Engineer: The target is a Bacillales protein containing an AsnC/Lrp transcription regulator ligand binding domain.

Target sequence: MYNLQAMDESGTIEGYTVKINRAKAGYKLLAFVLVVIDRTEQIPAFRAFVSDCAEVLECHHLAGEYDYLLKVLVEDTGELEKFLSHTLKSVPGVIRSNTMISLSSLKEKWNR

Starting minibinder: DSERQDRIDTSLNIIRILMTALKQLNAEREAEEDDEEDEEEYEEQEEELMEYLEEAMERLREILAQ

The predicted pose of the binder on its target:
Amino acid sequence: MYNLQAMDESGTIEGYTVKINRAKAGYKLLAFVLVVIDRTEQIPAFRAFVSDCAEVLECHHLAGEYDYLLKVLVEDTGELEKFLSHTLKSVPGVIRSNTMISLSSLKEKWNR
Amino acid sequence: DSERQDRIDTSLNIIRILMTALKQLNAEREAEEDDEEDEEEYEEQEEELMEYLEEAMERLREILAQ
């Protein structure tokens, strides 16, 4: 018999989550936002923003043309507009972003 | 008034993204040679995109009226 408490205490299990039906929870719009940060000293403020922002489900640091990829979940296009033009734009150092709206999610894998 | 212009630009970009998605969906629907996908799925996706587009257009009208 495996002991889940021992695995959790050893750090083998890093956390627990649930998969939520977005439509039933009232979240209907999933978007991916690529972000460029102007200067290295602005990264701590950006990371703090991401940590505190409920709309942001994931943030990935990239090697390439963009610096970060955000997975953003909002209720509708009005909330997406607010996120892009106000919430994200107010973050110091965000000088460019590019938004894509997810039409469907064909495959997701949780444990990597 | 740069904040208002940013909101207008963002709303227009969202509308453009949705219009592009509708065009792509329609092209995929028309190009289907083997009906392995349910026509009902295309109709559901189209309805959802049209609803988003209507919301985005209304948001833009609200911003322009300010």

Analyst: All structures and binding changes here are computed predictions, not measurements.

Engineer: In the first trial, do the binder swaps Glu3Asn, Leu18Tyr and Arg59Glu favour complex formation?

Analyst: They are predicted to disfavour it. Originally, Glu3 grazes target His86, Leu18 rests against target Ile101, and Arg59 forms a salt bridge with target Glu81. The variant has no reliable modelled placement. Charge repulsion at 59 or crowding at 18 could contribute, but neither is tested alone.

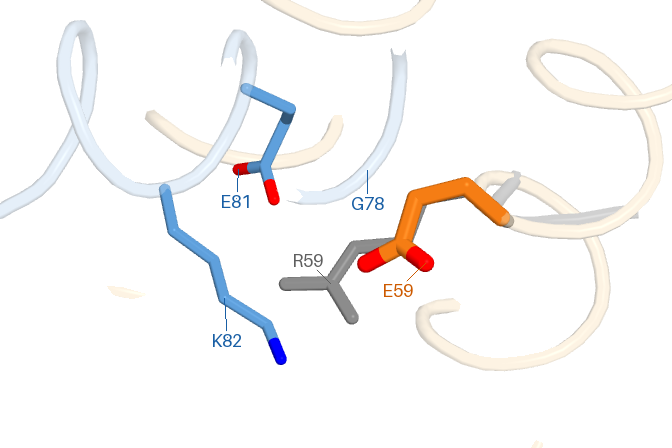
Arg59Glu near target Gly78, Glu81 and Lys82, with the old side chain gray, the new one orange and target residues blue. Only one of the repeated predictions is pictured each time, with dashes for its possible hydrogen bonds; the description keeps to bonds found in a majority of the models.

Engineer: Asp6Ala, in the first helix: good idea or bad?

Analyst: Neither, as predicted binding holds steady. Alanine still touches target Lys89 but gives up the salt bridge, which therefore seems dispensable.

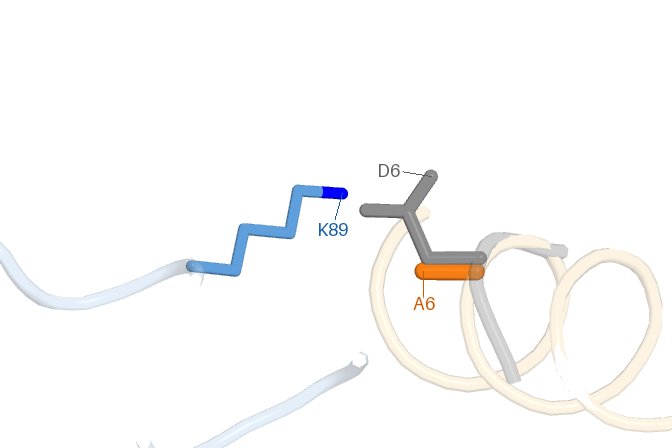
Asp6Ala beside target Lys89.

Engineer: What's the outcome of Ala56Ser, in the second helix?

Analyst: No meaningful shift in computed binding. Alanine sits against target Thr77 and hydrogen-bonds to it through the backbone. Serine also hydrogen-bonds there, so either small residue appears to fit.

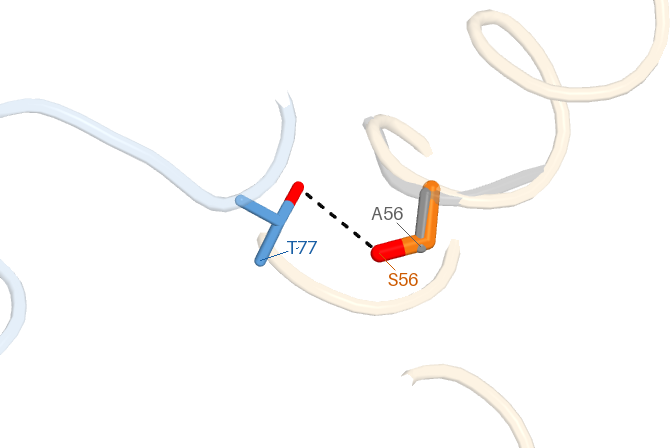
Ala56Ser beside target Thr77.

Engineer: Do Asp1Ser, Glu30Ala and Glu48Arg together improve on the starting design?

Analyst: Yes, a predicted improvement, and this becomes the reference. Binder positions 1 and 30 make no lasting target contact before or after. Glu48 only brushes target Lys28, whereas the longer arginine hydrogen-bonds to the backbone of target Leu103. That bond is a plausible cause, though the swaps come together and all remove negative charge.

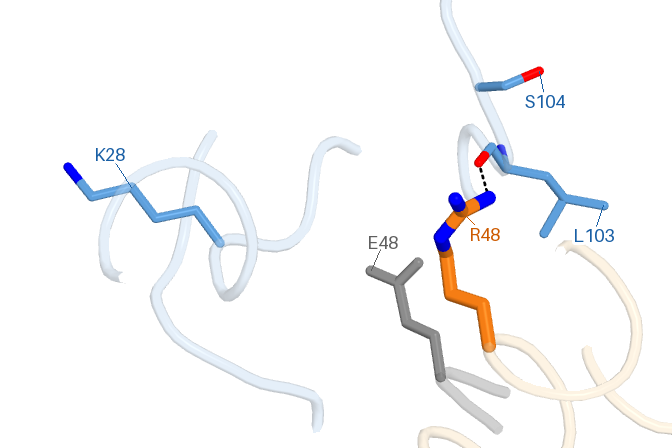
Glu48Arg near target Lys28, Leu103 and Ser104.

Engineer: Does Arg7Gly impair binding?

Analyst: No, modelled binding stays intact, and the reference stands. The binder's first helix loses a salt bridge to target Glu81, with glycine only skimming that residue and target Ser85. Binder Arg59 and Ile63 settle against Glu81, and binder Tyr52 gains a backbone hydrogen bond to target Thr77, perhaps compensating.

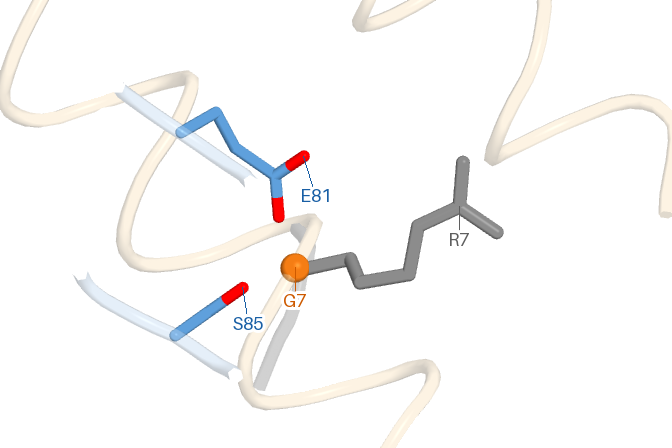
Arg7Gly near target Glu81 and Ser85.

Engineer: Is the complex favoured or disfavoured by Asp6Leu, Ala21Val and Ile63Leu?

Analyst: Disfavoured, in the prediction. Binder position 6 trades its salt bridge with target Lys89 for contact with target Ser85. Val21 meets target Leu103 more fully than alanine does, while Leu63 loses isoleucine's faint touch on target Glu81. Asp6Ala sheds the same bridge harmlessly, so these contacts leave the cause unclear.

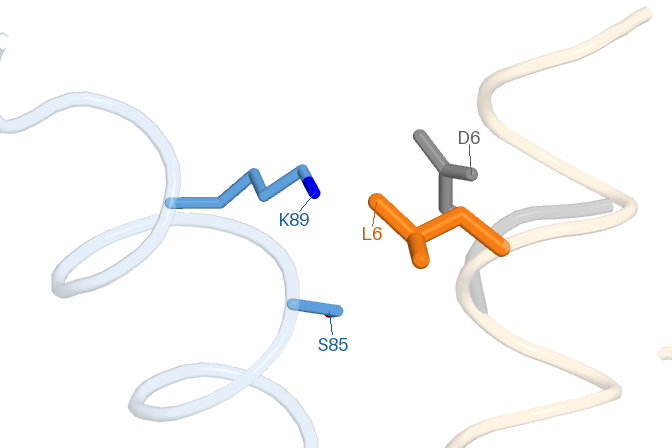
Asp6Leu near target Ser85 and Lys89.

Engineer: Is Arg7Tyr a good idea?

Analyst: A bad one, as predicted binding drops. Arginine pairs with target Glu81, while the tyrosine variant finds no dependable position on the target. Since glycine is tolerated, I suspect the bulky ring more than the missing charge.

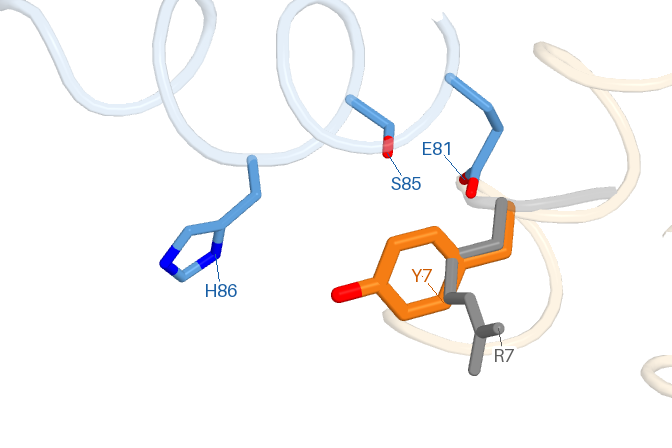
Arg7Tyr near target Glu81, Ser85 and His86.

Engineer: What comes of Glu51Val?

Analyst: An improvement in predicted binding, so it joins the reference. Glutamate, on the second helix, has no consistent partner, but valine lies against target Tyr27. Binder Glu47 and Tyr52 also gain contact with that tyrosine, Glu47 including a hydrogen bond. A compact nonpolar side chain probably suits the aromatic ring and helps its neighbours close in.

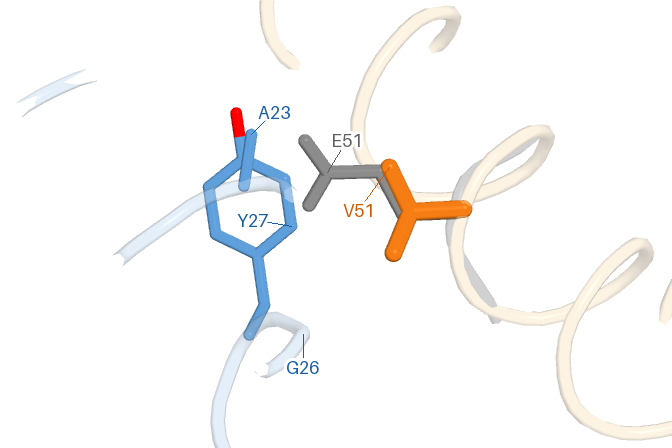
Glu51Val near target Ala23, Gly26 and Tyr27, with the old binder laid onto the new pose.

Engineer: Do Ile14Leu, Leu18Gly and Ile63Leu beat the reference?

Analyst: No, they are a predicted step backward. Binder position 14 keeps target Leu80 and Glu81 but loses Thr77, Gly18 cannot reach target Ile101, and position 63 loosens from Glu81. Binder Tyr52 also leaves target Tyr27 and Lys28. Binder Glu55 gains a hydrogen bond to Thr77 but approaches target Asp76, another acid. Lost hydrophobic packing is a likely explanation, though no single swap can be blamed.

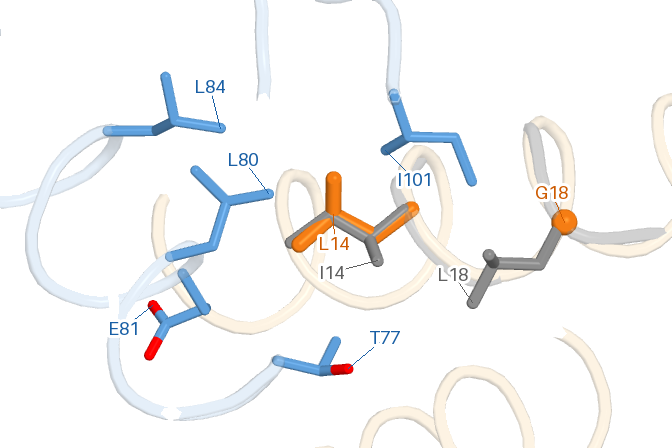
Ile14Leu and Leu18Gly near target Thr77, Leu80, Glu81, Leu84 and Ile101.

Engineer: Does Arg48Lys hurt binding?

Analyst: No, it is expected to hold. In the current reference, Arg48 lies against target Tyr27, and lysine does likewise. Either long, positive side chain seems adequate, and arginine stays.

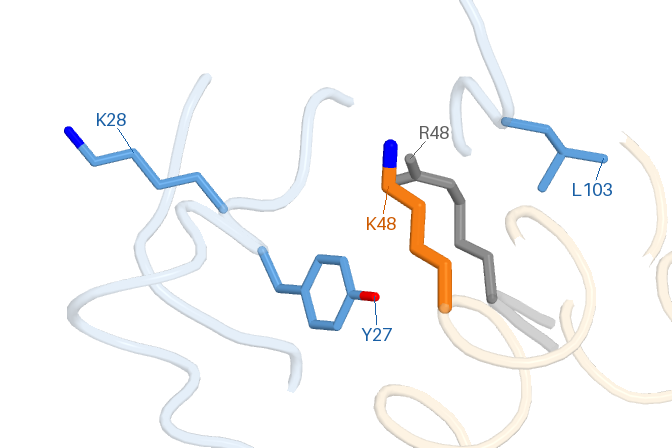
Arg48Lys near target Tyr27, Lys28 and Leu103.

Engineer: Does Glu3Asp favour complex formation?

Analyst: Predicted formation is unaffected. Neither acid, near the start of the binder, holds a stable contact with the target in this comparison, so shortening it probably matters little.

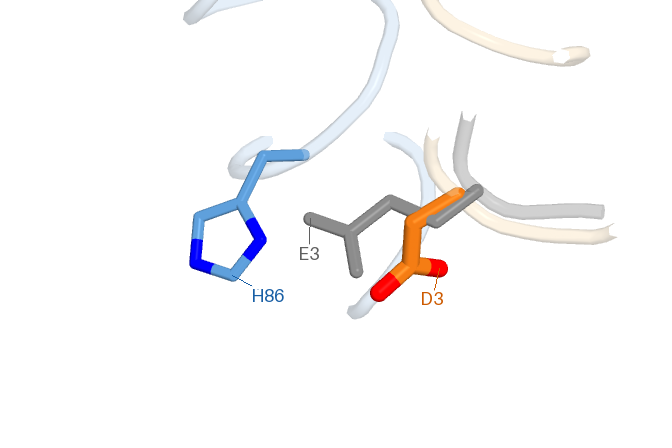
Glu3Asp near target His86.

Engineer: And Leu18Asn, good or bad?

Analyst: Bad, with computed affinity falling. Leucine nestles against Ile101 on a target strand, which the shorter, polar asparagine hardly reaches. New contacts appear elsewhere, from binder Ile8 and Leu12 to target Tyr2 and from binder Ile15 to target Met7, but apparently don't make up for it.

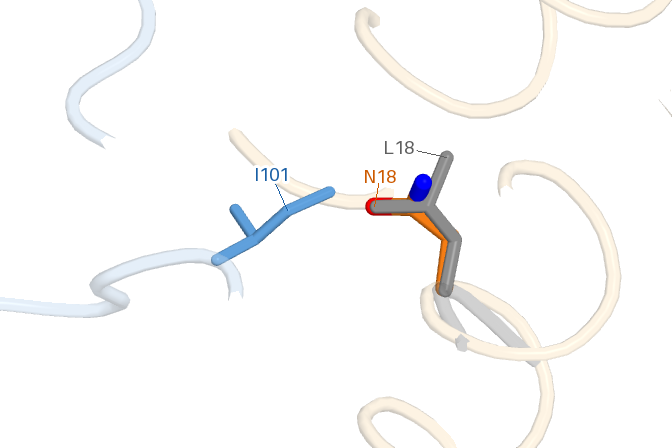
Leu18Asn beside target Ile101, with the old binder laid onto the new pose.

Engineer: What's the outcome of Leu18Met?

Analyst: A reduction in predicted binding. Methionine still meets target Ile101, but binder Ala21, Glu47 and Tyr52 lose contact with target Leu103, Tyr27 and Ile101, respectively. Being hydrophobic seems insufficient here: leucine's branched shape may help seat the surrounding interface.

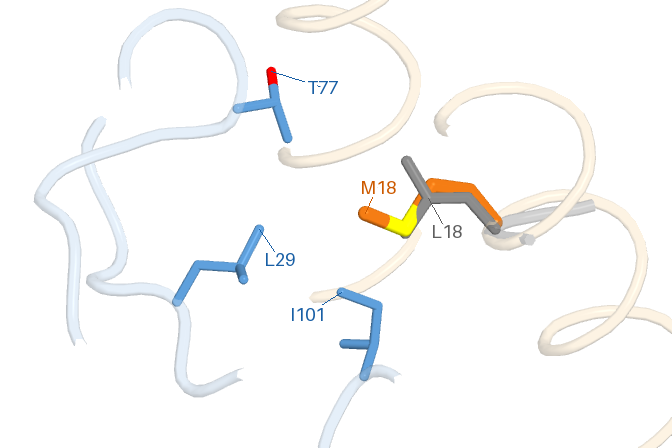
Leu18Met near target Leu29, Thr77 and Ile101, with the old binder laid onto the new pose.

Engineer: Is Ile14Phe an improvement on the reference?

Analyst: No, it is predicted to be far worse. Isoleucine fits against target Thr77, Leu80 and Glu81. Phenylalanine exchanges Thr77 for Leu84, and the binder shifts. Binder Thr10 now hydrogen-bonds to target Ser85 instead of nestling against it, and binder Ile17 comes away from target Thr99 and Ile101. The ring is probably too large for this spot.

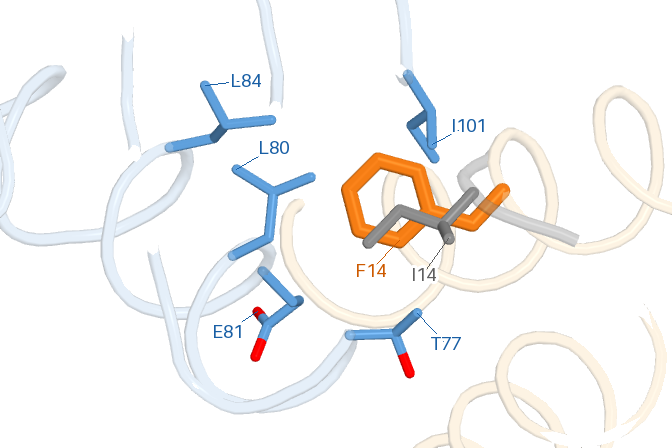
Ile14Phe among target Thr77, Leu80, Glu81, Leu84 and Ile101.

Engineer: Does Arg59Leu impair binding?

Analyst: No, modelled binding is about the same, so the reference is unchanged. Arginine touches target Gly78, Glu81 and Lys82, attracted by the glutamate but close to the lysine's positive charge. Leucine keeps only nonpolar contact with Glu81, and binder Ile14 loses target Thr77. Relief from repulsion may offset those losses.

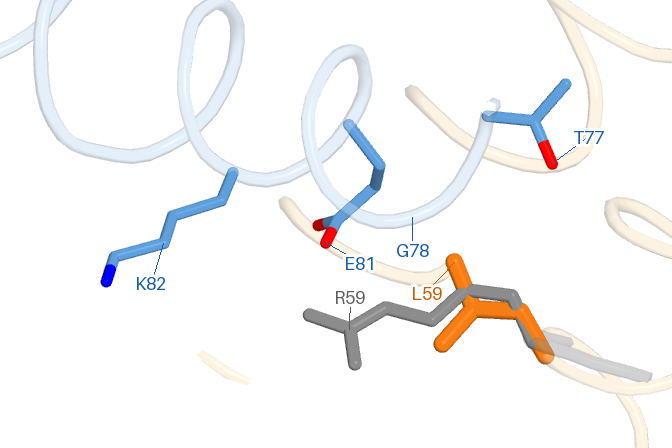
Arg59Leu near target Thr77, Gly78, Glu81 and Lys82.

Engineer: Is the complex favoured or disfavoured by Arg59His?

Analyst: Favoured, according to the prediction, and the swap is kept. Histidine retains contact with target Gly78 and Glu81, replacing the salt bridge with a hydrogen bond. Being mostly neutral, it also avoids the like-charge encounter with target Lys82. Leucine avoids that too, so the gain plausibly comes from doing so while keeping a polar link.

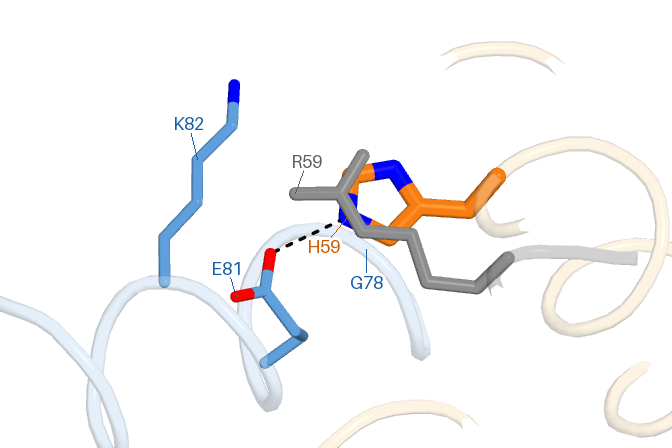
Arg59His near target Gly78, Glu81 and Lys82.

Engineer: Which design is best overall?

Analyst: The one carrying Asp1Ser, Glu30Ala, Glu48Arg, Glu51Val and Arg59His. It is predicted to bind far better than the start, with a confidently modelled interface.

Final sequence: SSERQDRIDTSLNIIRILMTALKQLNAERAAEEDDEEDEEEYEEQEERLMVYLEEAMEHLREILAQ

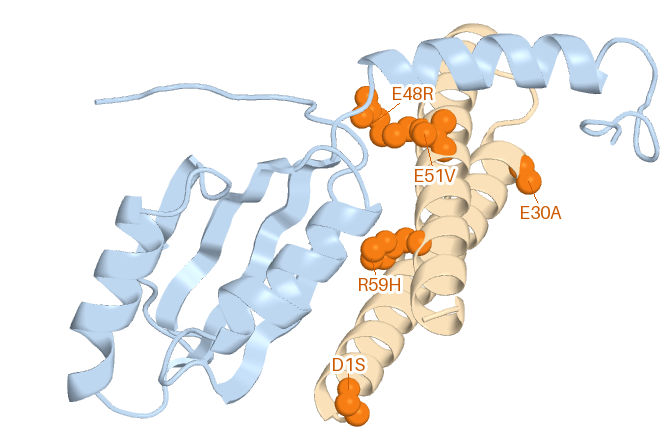
The final complex, with the target pale blue, the binder pale orange and side chains that differ from the start as orange spheres.

Engineer: So what does this target want from a binder?

Analyst: The predictions favour closely fitted aliphatic side chains on the binder's first helix: Ile14 against target Thr77, Leu80 and Glu81, and Leu18 beside Ile17 against target Ile101.

On the second helix, they favour compact, nonpolar Val51 against target Tyr27, and His59 hydrogen-bonding to target Glu81. Binder position 48 takes arginine or lysine, and 56 takes alanine or serine. Binder Tyr52 spans target Tyr27, Lys28, Leu29, Thr77 and Ile101, though no trial replaces it.

The salt bridges from binder positions 6 and 7 each appear optional. The predictions argue against aromatic bulk at 7 or 14, and against giving up leucine at 18, even for another hydrophobic residue.